Q: The target is large ribosomal subunit protein eL13 from Sulfurisphaera tokodaii.

Target sequence: MVEPIVKRPHYRFEIRKKDTKIGKGFSLKELKESGFSVQEAKKLRVRIDKRRKTSYPENVEVLKKLKEQLQQKKQAQ

Starting nanobody binder, numbered sequentially: QVQLVESGGALVQPGGSLRLSCAASGRISDIVYMRWYRQAPGKEREWVAYISSSTDTILYEDSVKGRFTISRDDARNTVYLQMNSLKPEDTAVYYCAALSLSDFILYRYWGQGTQVTVSS

In silico complex, binder last:
Amino acid sequence: MVEPIVKRPHYRFEIRKKDTKIGKGFSLKELKESGFSVQEAKKLRVRIDKRRKTSYPENVEVLKKLKEQLQQKKQAQ
Amino acid sequence: QVQLVESGGALVQPGGSLRLSCAASGRISDIVYMRWYRQAPGKEREWVAYISSSTDTILYEDSVKGRFTISRDDARNTVYLQMNSLKPEDTAVYYCAALSLSDFILYRYWGQGTQVTVSS
Repeated sequence: MVEPIVKRPHYRFEIRKKDTKIGKGFSLKELKESGFSVQEAKKLRVRIDKRRKTSYPENVEVLKKLKEQLQQKKQAQ
Repeated sequence: QVQLVESGGALVQPGGSLRLSCAASGRISDIVYMRWYRQAPGKEREWVAYISSSTDTILYEDSVKGRFTISRDDARNTVYLQMNSLKPEDTAVYYCAALSLSDFILYRYWGQGTQVTVSS
């Protein structure tokens, strides 16, 4: 089964709190650890939760992969 | 698109061992991480183990720590779950799931599941 996220990161099967680490959005710490700027996040409509101080490794992995795709898109221009 | 196929589920006696496999095909380079989940009859699906595509991070649910081991064979695009010291409460359908990122969209893919039964 496939769950696309259209403009807003959203997991269709994020049913229980302990299964999801995103909640209201990525934390600033997760952005920093992935090398993702707040400006880049806003361009992609990535939600940011400025109140959350935690950093989940799975969220950092998502952001790192997202940054790779941004760099590939810039090179194709 | 990513396809996942689990295998290796069986009936086993308490204290026994099994190794589950999850073979991935399709656009596997888009995979960010993979997880094993399980669902026992009448219960909600729960996570079991996690492995990032970079293998920098491996995580386990507390009840399986020290008994289960997740690993990956990149040449075969397969993730394994080695289950040792199996208990009747480990009886469940085990599902493999992948989170992928393609063209700035996150997708979650599921396999069909494999039955593990721990019983005398």

A: All structures and binding effects here are computed predictions that only experiments could confirm.

Q: Does changing binder tyrosine 109 to phenylalanine gain or lose predicted affinity?

A: Neither; predicted affinity is about the same. In CDR3, Tyr109 has no steady target contact. Without the hydroxyl, the ring packs against target Val2 in a shifted pose, but brings no net benefit, so tyrosine stays.

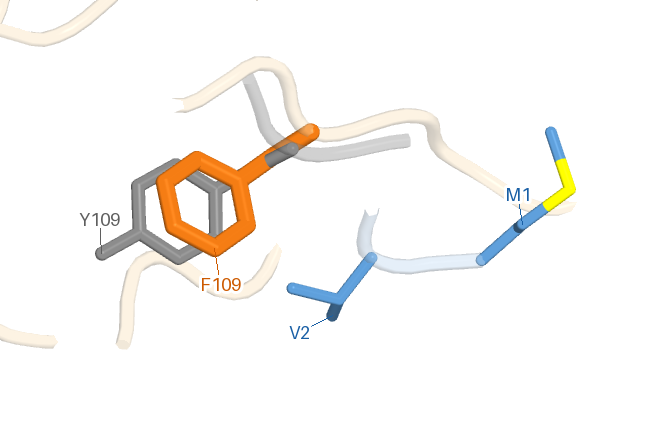
Tyrosine 109 to phenylalanine, with the old side chain gray, the new one orange, and target Met1 and Val2 blue. Throughout, dashed lines are the polar contacts of just the one model drawn; some don't hold up in repeat predictions, and the text doesn't count them.

Q: Is modelled binding diminished by changing phenylalanine 104 to tyrosine?

A: No; it is enhanced in the model, and this becomes the parent sequence. In CDR3, Phe104 contacts target Leu44, Leu66, Gln69, Leu70 and Lys73, with a backbone hydrogen bond to Gln69. Tyr104 instead meets target Val2, Leu66 and Leu70, while binder Asp30 gains a hydrogen bond to target Gln69. The more polar ring may favor this shifted pose.

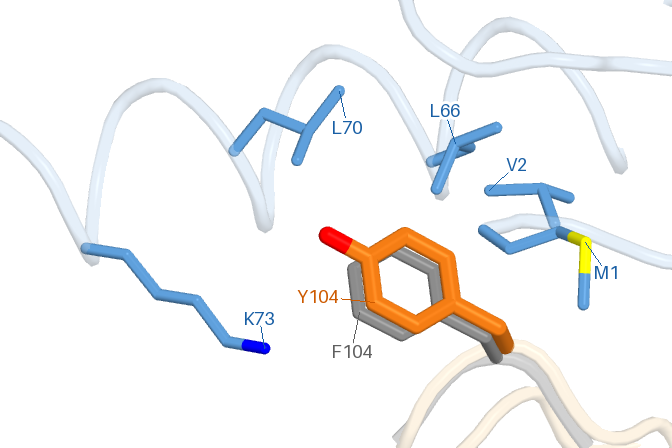
Phenylalanine 104 to tyrosine, overlaid near target Val2, Leu66 and Leu70.

Q: With serine 54 to valine and threonine 55 to serine, is binding predicted to be tighter than the parent's?

A: No, predicted binding is essentially unchanged, and neither is kept. In CDR2, Val54 trades serine's hydrogen bond to target Glu61 for packing against target Lys64 and Lys65. Binder Ser55 and Tyr50 now bond to that glutamate, but Asp30 and Ser52 lose contacts, so gains and losses may cancel.

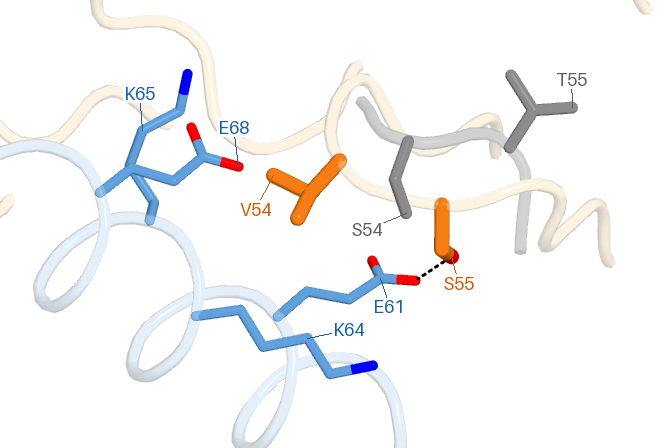
Serine 54 to valine and threonine 55 to serine, with target Glu61, Lys64 and Lys65.

Q: Does pairing valine 32 to alanine with serine 54 to valine raise or lower computed affinity?

A: Computed affinity falls sharply, and the pair is dropped. In the parent sequence, CDR1's Val32 rests against target Glu61, Val62 and Lys65, and binder Ser54 bonds to that glutamate. The variant cannot be placed reliably; disturbing both contacts together may be too much.

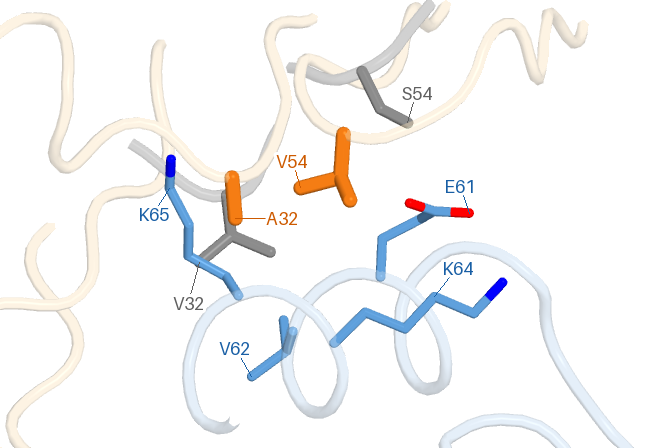
Valine 32 to alanine and serine 54 to valine, with target Glu61, Val62 and Lys65.

Q: Is predicted binding diminished by aspartate 30 to threonine plus isoleucine 31 to tyrosine?

A: Yes, it is predicted to be greatly diminished, so the parent stands. These CDR1 substitutions remove the carboxylate that bonds to target Gln69 and enlarge a residue that only grazes target Lys65. No dependable pose emerges, and neither can be blamed alone.

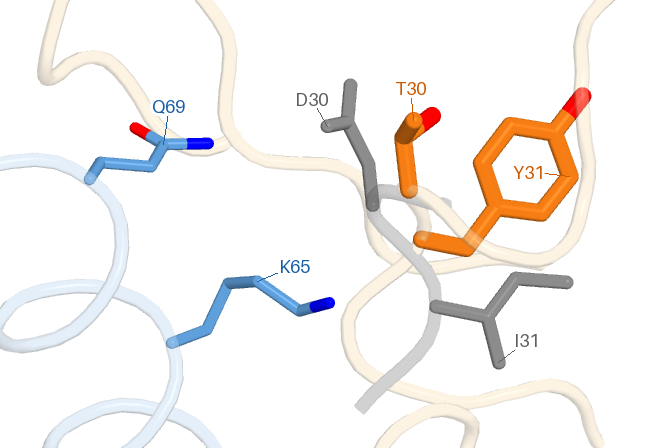
Aspartate 30 to threonine and isoleucine 31 to tyrosine, with target Lys65 and Gln69.

Q: Does isoleucine 28 to threonine tighten modelled binding?

A: No, modelled binding is essentially unchanged, and isoleucine stays. Neither residue at this CDR1 position touches the target steadily, which probably explains the tolerance for a smaller, polar side chain.

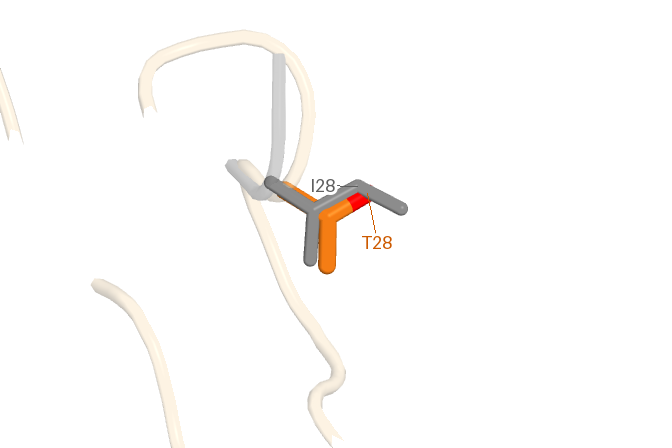
Isoleucine 28 to threonine in the binder.

Q: Tell me whether valine 32 to arginine gains or loses predicted affinity.

A: It loses much of its predicted affinity and is discarded. A long, charged side chain plausibly cannot fit where valine nestles against the target helix at Val62, though there is no trustworthy pose to confirm that.

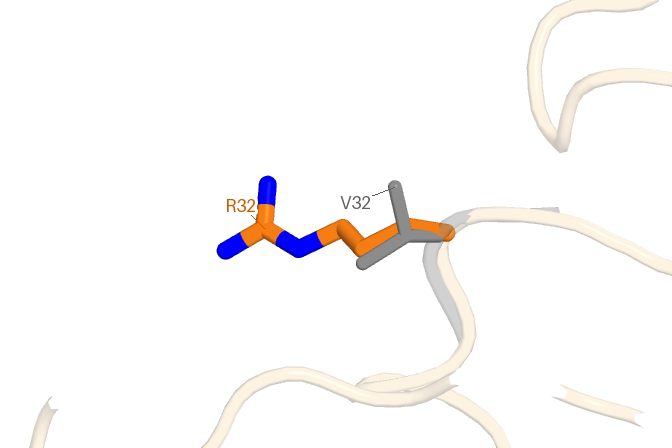
Valine 32 to arginine, with the binders overlaid.

Q: Do serine 53 to phenylalanine and threonine 55 to serine diminish computed binding?

A: Yes, computed binding is weaker, and both are dropped. In CDR2, Ser53 brushes target Lys65, whereas Phe53 finds no steady partner. Binder Ser55 bonds to target Glu61, but the pose moves and binder Asp30 releases target Gln69. The bulky ring is a suspect, although this round does not isolate it.

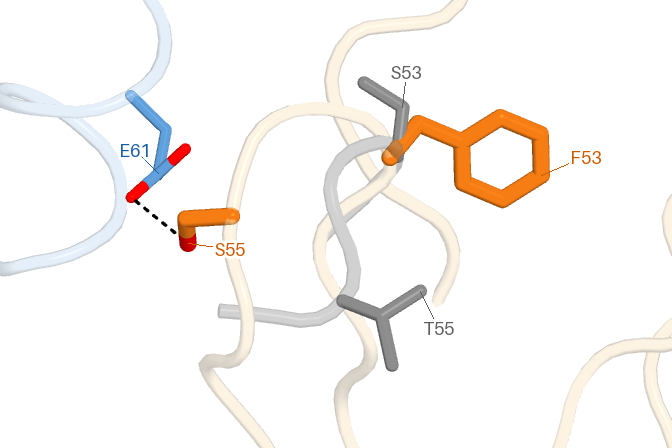
Serine 53 to phenylalanine and threonine 55 to serine, overlaid near target Glu61.

Q: Is tighter binding expected from aspartate 56 to glycine with isoleucine 105 to arginine?

A: No, expected binding is about level, so the parent remains. Removing Asp56 from CDR2 sacrifices a salt bridge to target Lys64 but also removes a like charge near target Glu61, perhaps an even trade. In CDR3, Arg105 reaches target Lys7, whereas isoleucine has no lasting contact.

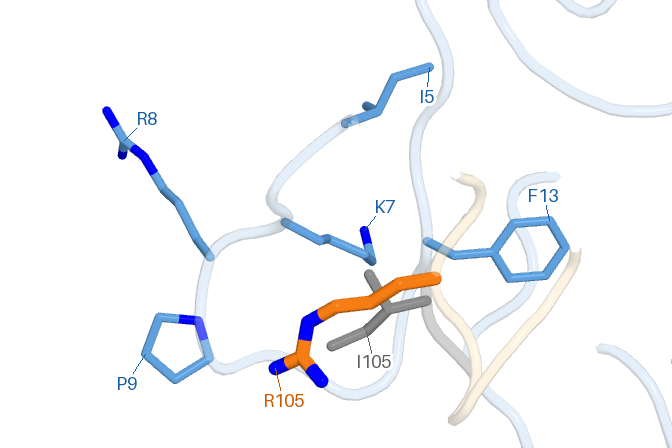
Isoleucine 105 to arginine, with target Ile5, Lys7 and Arg8.

Q: Which way does leucine 99 to tyrosine move predicted affinity?

A: Neither way; the prediction is similar, and leucine stays. In CDR3, Leu99 lightly touches target Val62. The larger tyrosine reaches target Asp19 in a shifted pose, possibly offset by the loss of binder Asp30's hydrogen bond.

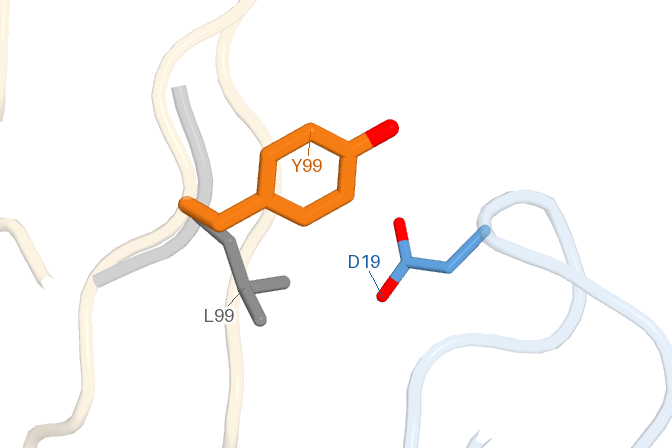
Leucine 99 to tyrosine, overlaid near target Asp19.

Q: Is modelled binding diminished by serine 29 to tyrosine?

A: No, modelled binding is about the same, and the parent is retained. This CDR1 position keeps its backbone hydrogen bond to target Lys65, and tyrosine adds packing and hydrogen bonds with target Glu68 and Gln72. Such polar contacts may merely repay the cost of displacing water.

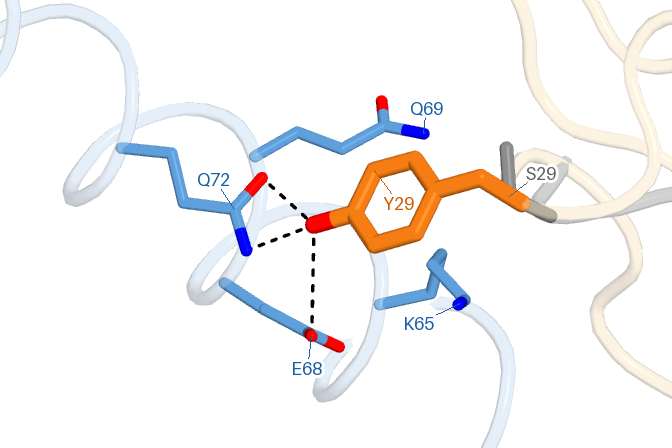
Serine 29 to tyrosine, with target Lys65, Glu68 and Gln72.

Q: Do aspartate 30 to valine and serine 52 to histidine tighten predicted binding?

A: No; predicted binding is far weaker, and neither is kept. Valine's side chain cannot replace aspartate's hydrogen bond to target Gln69, and histidine may crowd the spot where CDR2's Ser52 meets target Glu61. Without a reliable pose, either explanation remains possible.

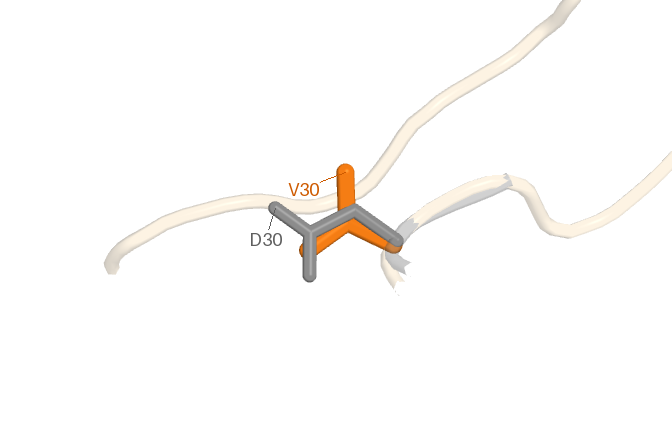
Aspartate 30 to valine, with the binders overlaid.

Q: Does serine 52 to glycine with serine 54 to valine gain or lose computed affinity?

A: It gains computed affinity and becomes the parent sequence. Both serines contact target Glu61 beforehand. Afterward, binder Gly52 hardly touches it, but the backbones of binder Ser53, Val54 and Thr55 all hydrogen-bond to it, as does Thr55's hydroxyl. Val54 also lies against target Lys64 and Lys65. Glycine may give CDR2 room to close around the carboxylate.

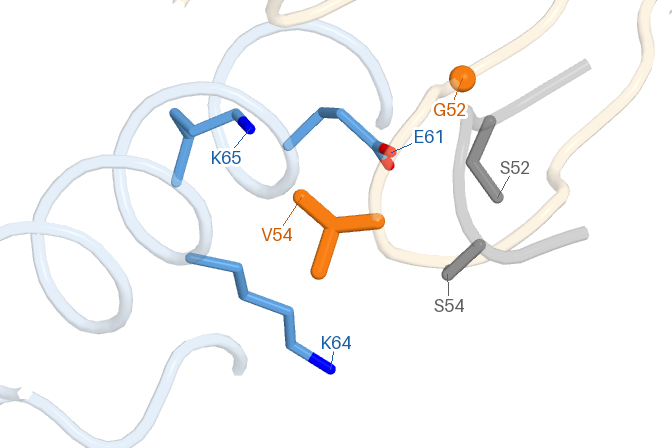
Serine 52 to glycine and serine 54 to valine, with target Glu61, Lys64 and Lys65.

Q: On this parent, does valine 32 to alanine diminish predicted binding?

A: No; predicted binding is slightly enhanced, and alanine is carried forward. It keeps valine's packing against target Val62 and Lys65 while giving up Glu61. The much poorer variant that also had binder Ala32 and Val54 differs only in having Ser52, so glycine is what makes this combination workable.

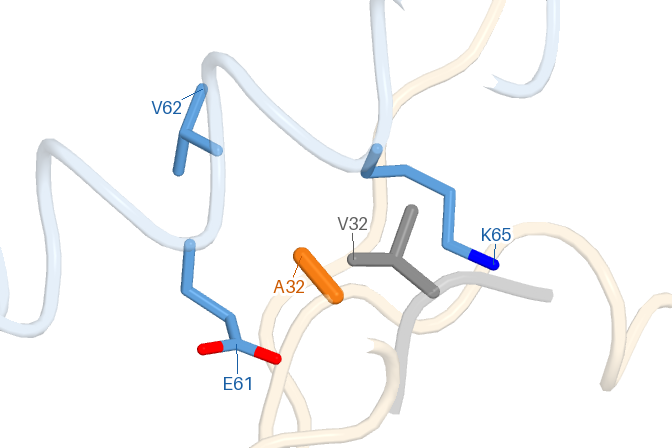
Valine 32 to alanine, with target Glu61, Val62 and Lys65.

Q: Is leucine 106 to glutamate expected to tighten binding?

A: No, expected binding is essentially unchanged, so leucine stays. In CDR3, Leu106 pairs backbones with target Ile5 and packs against Ile5 and Val62. Glutamate instead bonds to the backbone of target Glu3, despite their like charges. New contacts elsewhere in the shifted pose may compensate.

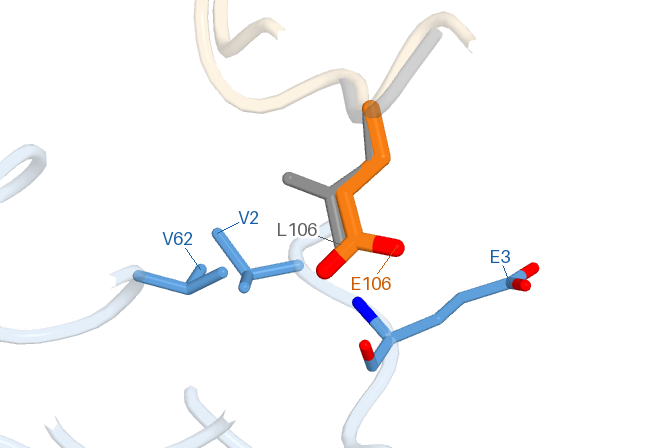
Leucine 106 to glutamate, overlaid near target Val2, Glu3 and Val62.

Q: Does reverting tyrosine 104 to phenylalanine gain or lose modelled affinity?

A: It loses modelled affinity, so tyrosine remains. Tyrosine here packs against only target Leu66, while phenylalanine also reaches target Tyr11, Phe13, Leu44 and Leu70. The contacts do not explain the result, but it agrees with the earlier round at this position.

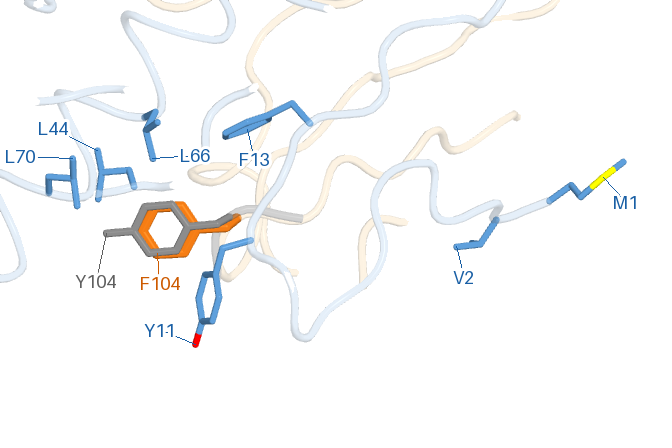
Tyrosine 104 to phenylalanine, with target Tyr11, Phe13, Leu44, Leu66 and Leu70.

Q: Is predicted binding diminished by leucine 99 to glycine?

A: Yes, predicted binding is severely diminished, and leucine is kept. In this parent, Leu99 rests against target Thr20; the glycine variant has no credible pose. Since tyrosine is tolerated in an earlier parent, some bulk here may be needed to support CDR3.

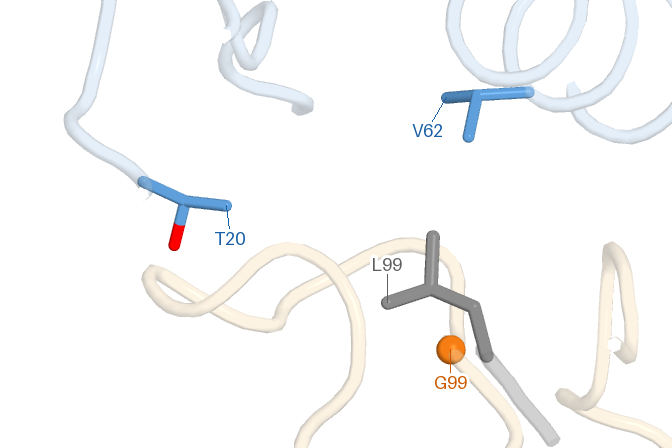
Leucine 99 to glycine, with target Thr20 and Val62.

Q: Which design is best overall?

A: It combines valine 32 to alanine, serine 52 to glycine, serine 54 to valine and phenylalanine 104 to tyrosine. Its interface is confidently modelled, and it is predicted to bind far better than the start.

Final sequence: QVQLVESGGALVQPGGSLRLSCAASGRISDIAYMRWYRQAPGKEREWVAYIGSVTDTILYEDSVKGRFTISRDDARNTVYLQMNSLKPEDTAVYYCAALSLSDYILYRYWGQGTQVTVSS

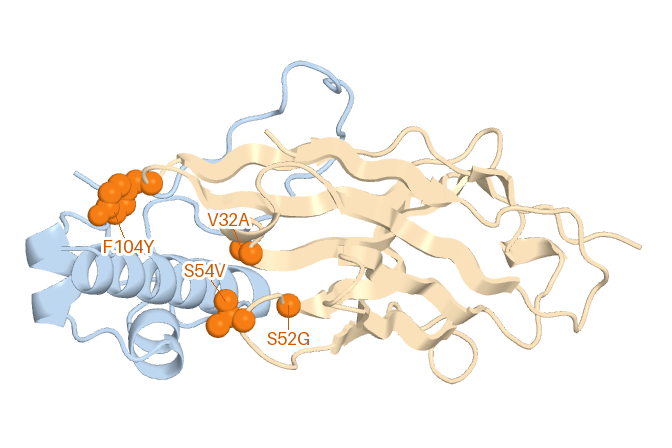
The final complex, with the target pale blue, the binder pale orange and substituted side chains as orange spheres.

Q: What does this target want from a binder?

A: The predictions favor gripping the target helix from Pro57 to Gln69. In CDR2, that means Gly52 with Val54, letting the loop backbone and Thr55 surround target Glu61. CDR1 contributes a compact residue at 32, backbone bonds to target Lys65 and an Arg35 salt bridge to target Glu58. Binder Asp30 bonds to target Gln69, though its own importance is never isolated.

In CDR3, the predictions prefer tyrosine to phenylalanine at 104, joining binder Leu101 against target Leu66, and a substantial side chain at 99. Binder Leu106 pairs with target Ile5 but tolerates glutamate, and binder Arg108 forms a salt bridge with target Asp19.

They disfavor arginine at binder position 32, glycine at 99, Ala32 with Val54 while Ser52 remains, and the tested pairs that put rings at 31, 52 or 53. Extra contacts alone, as at 29 or 109, do not ensure better predicted binding.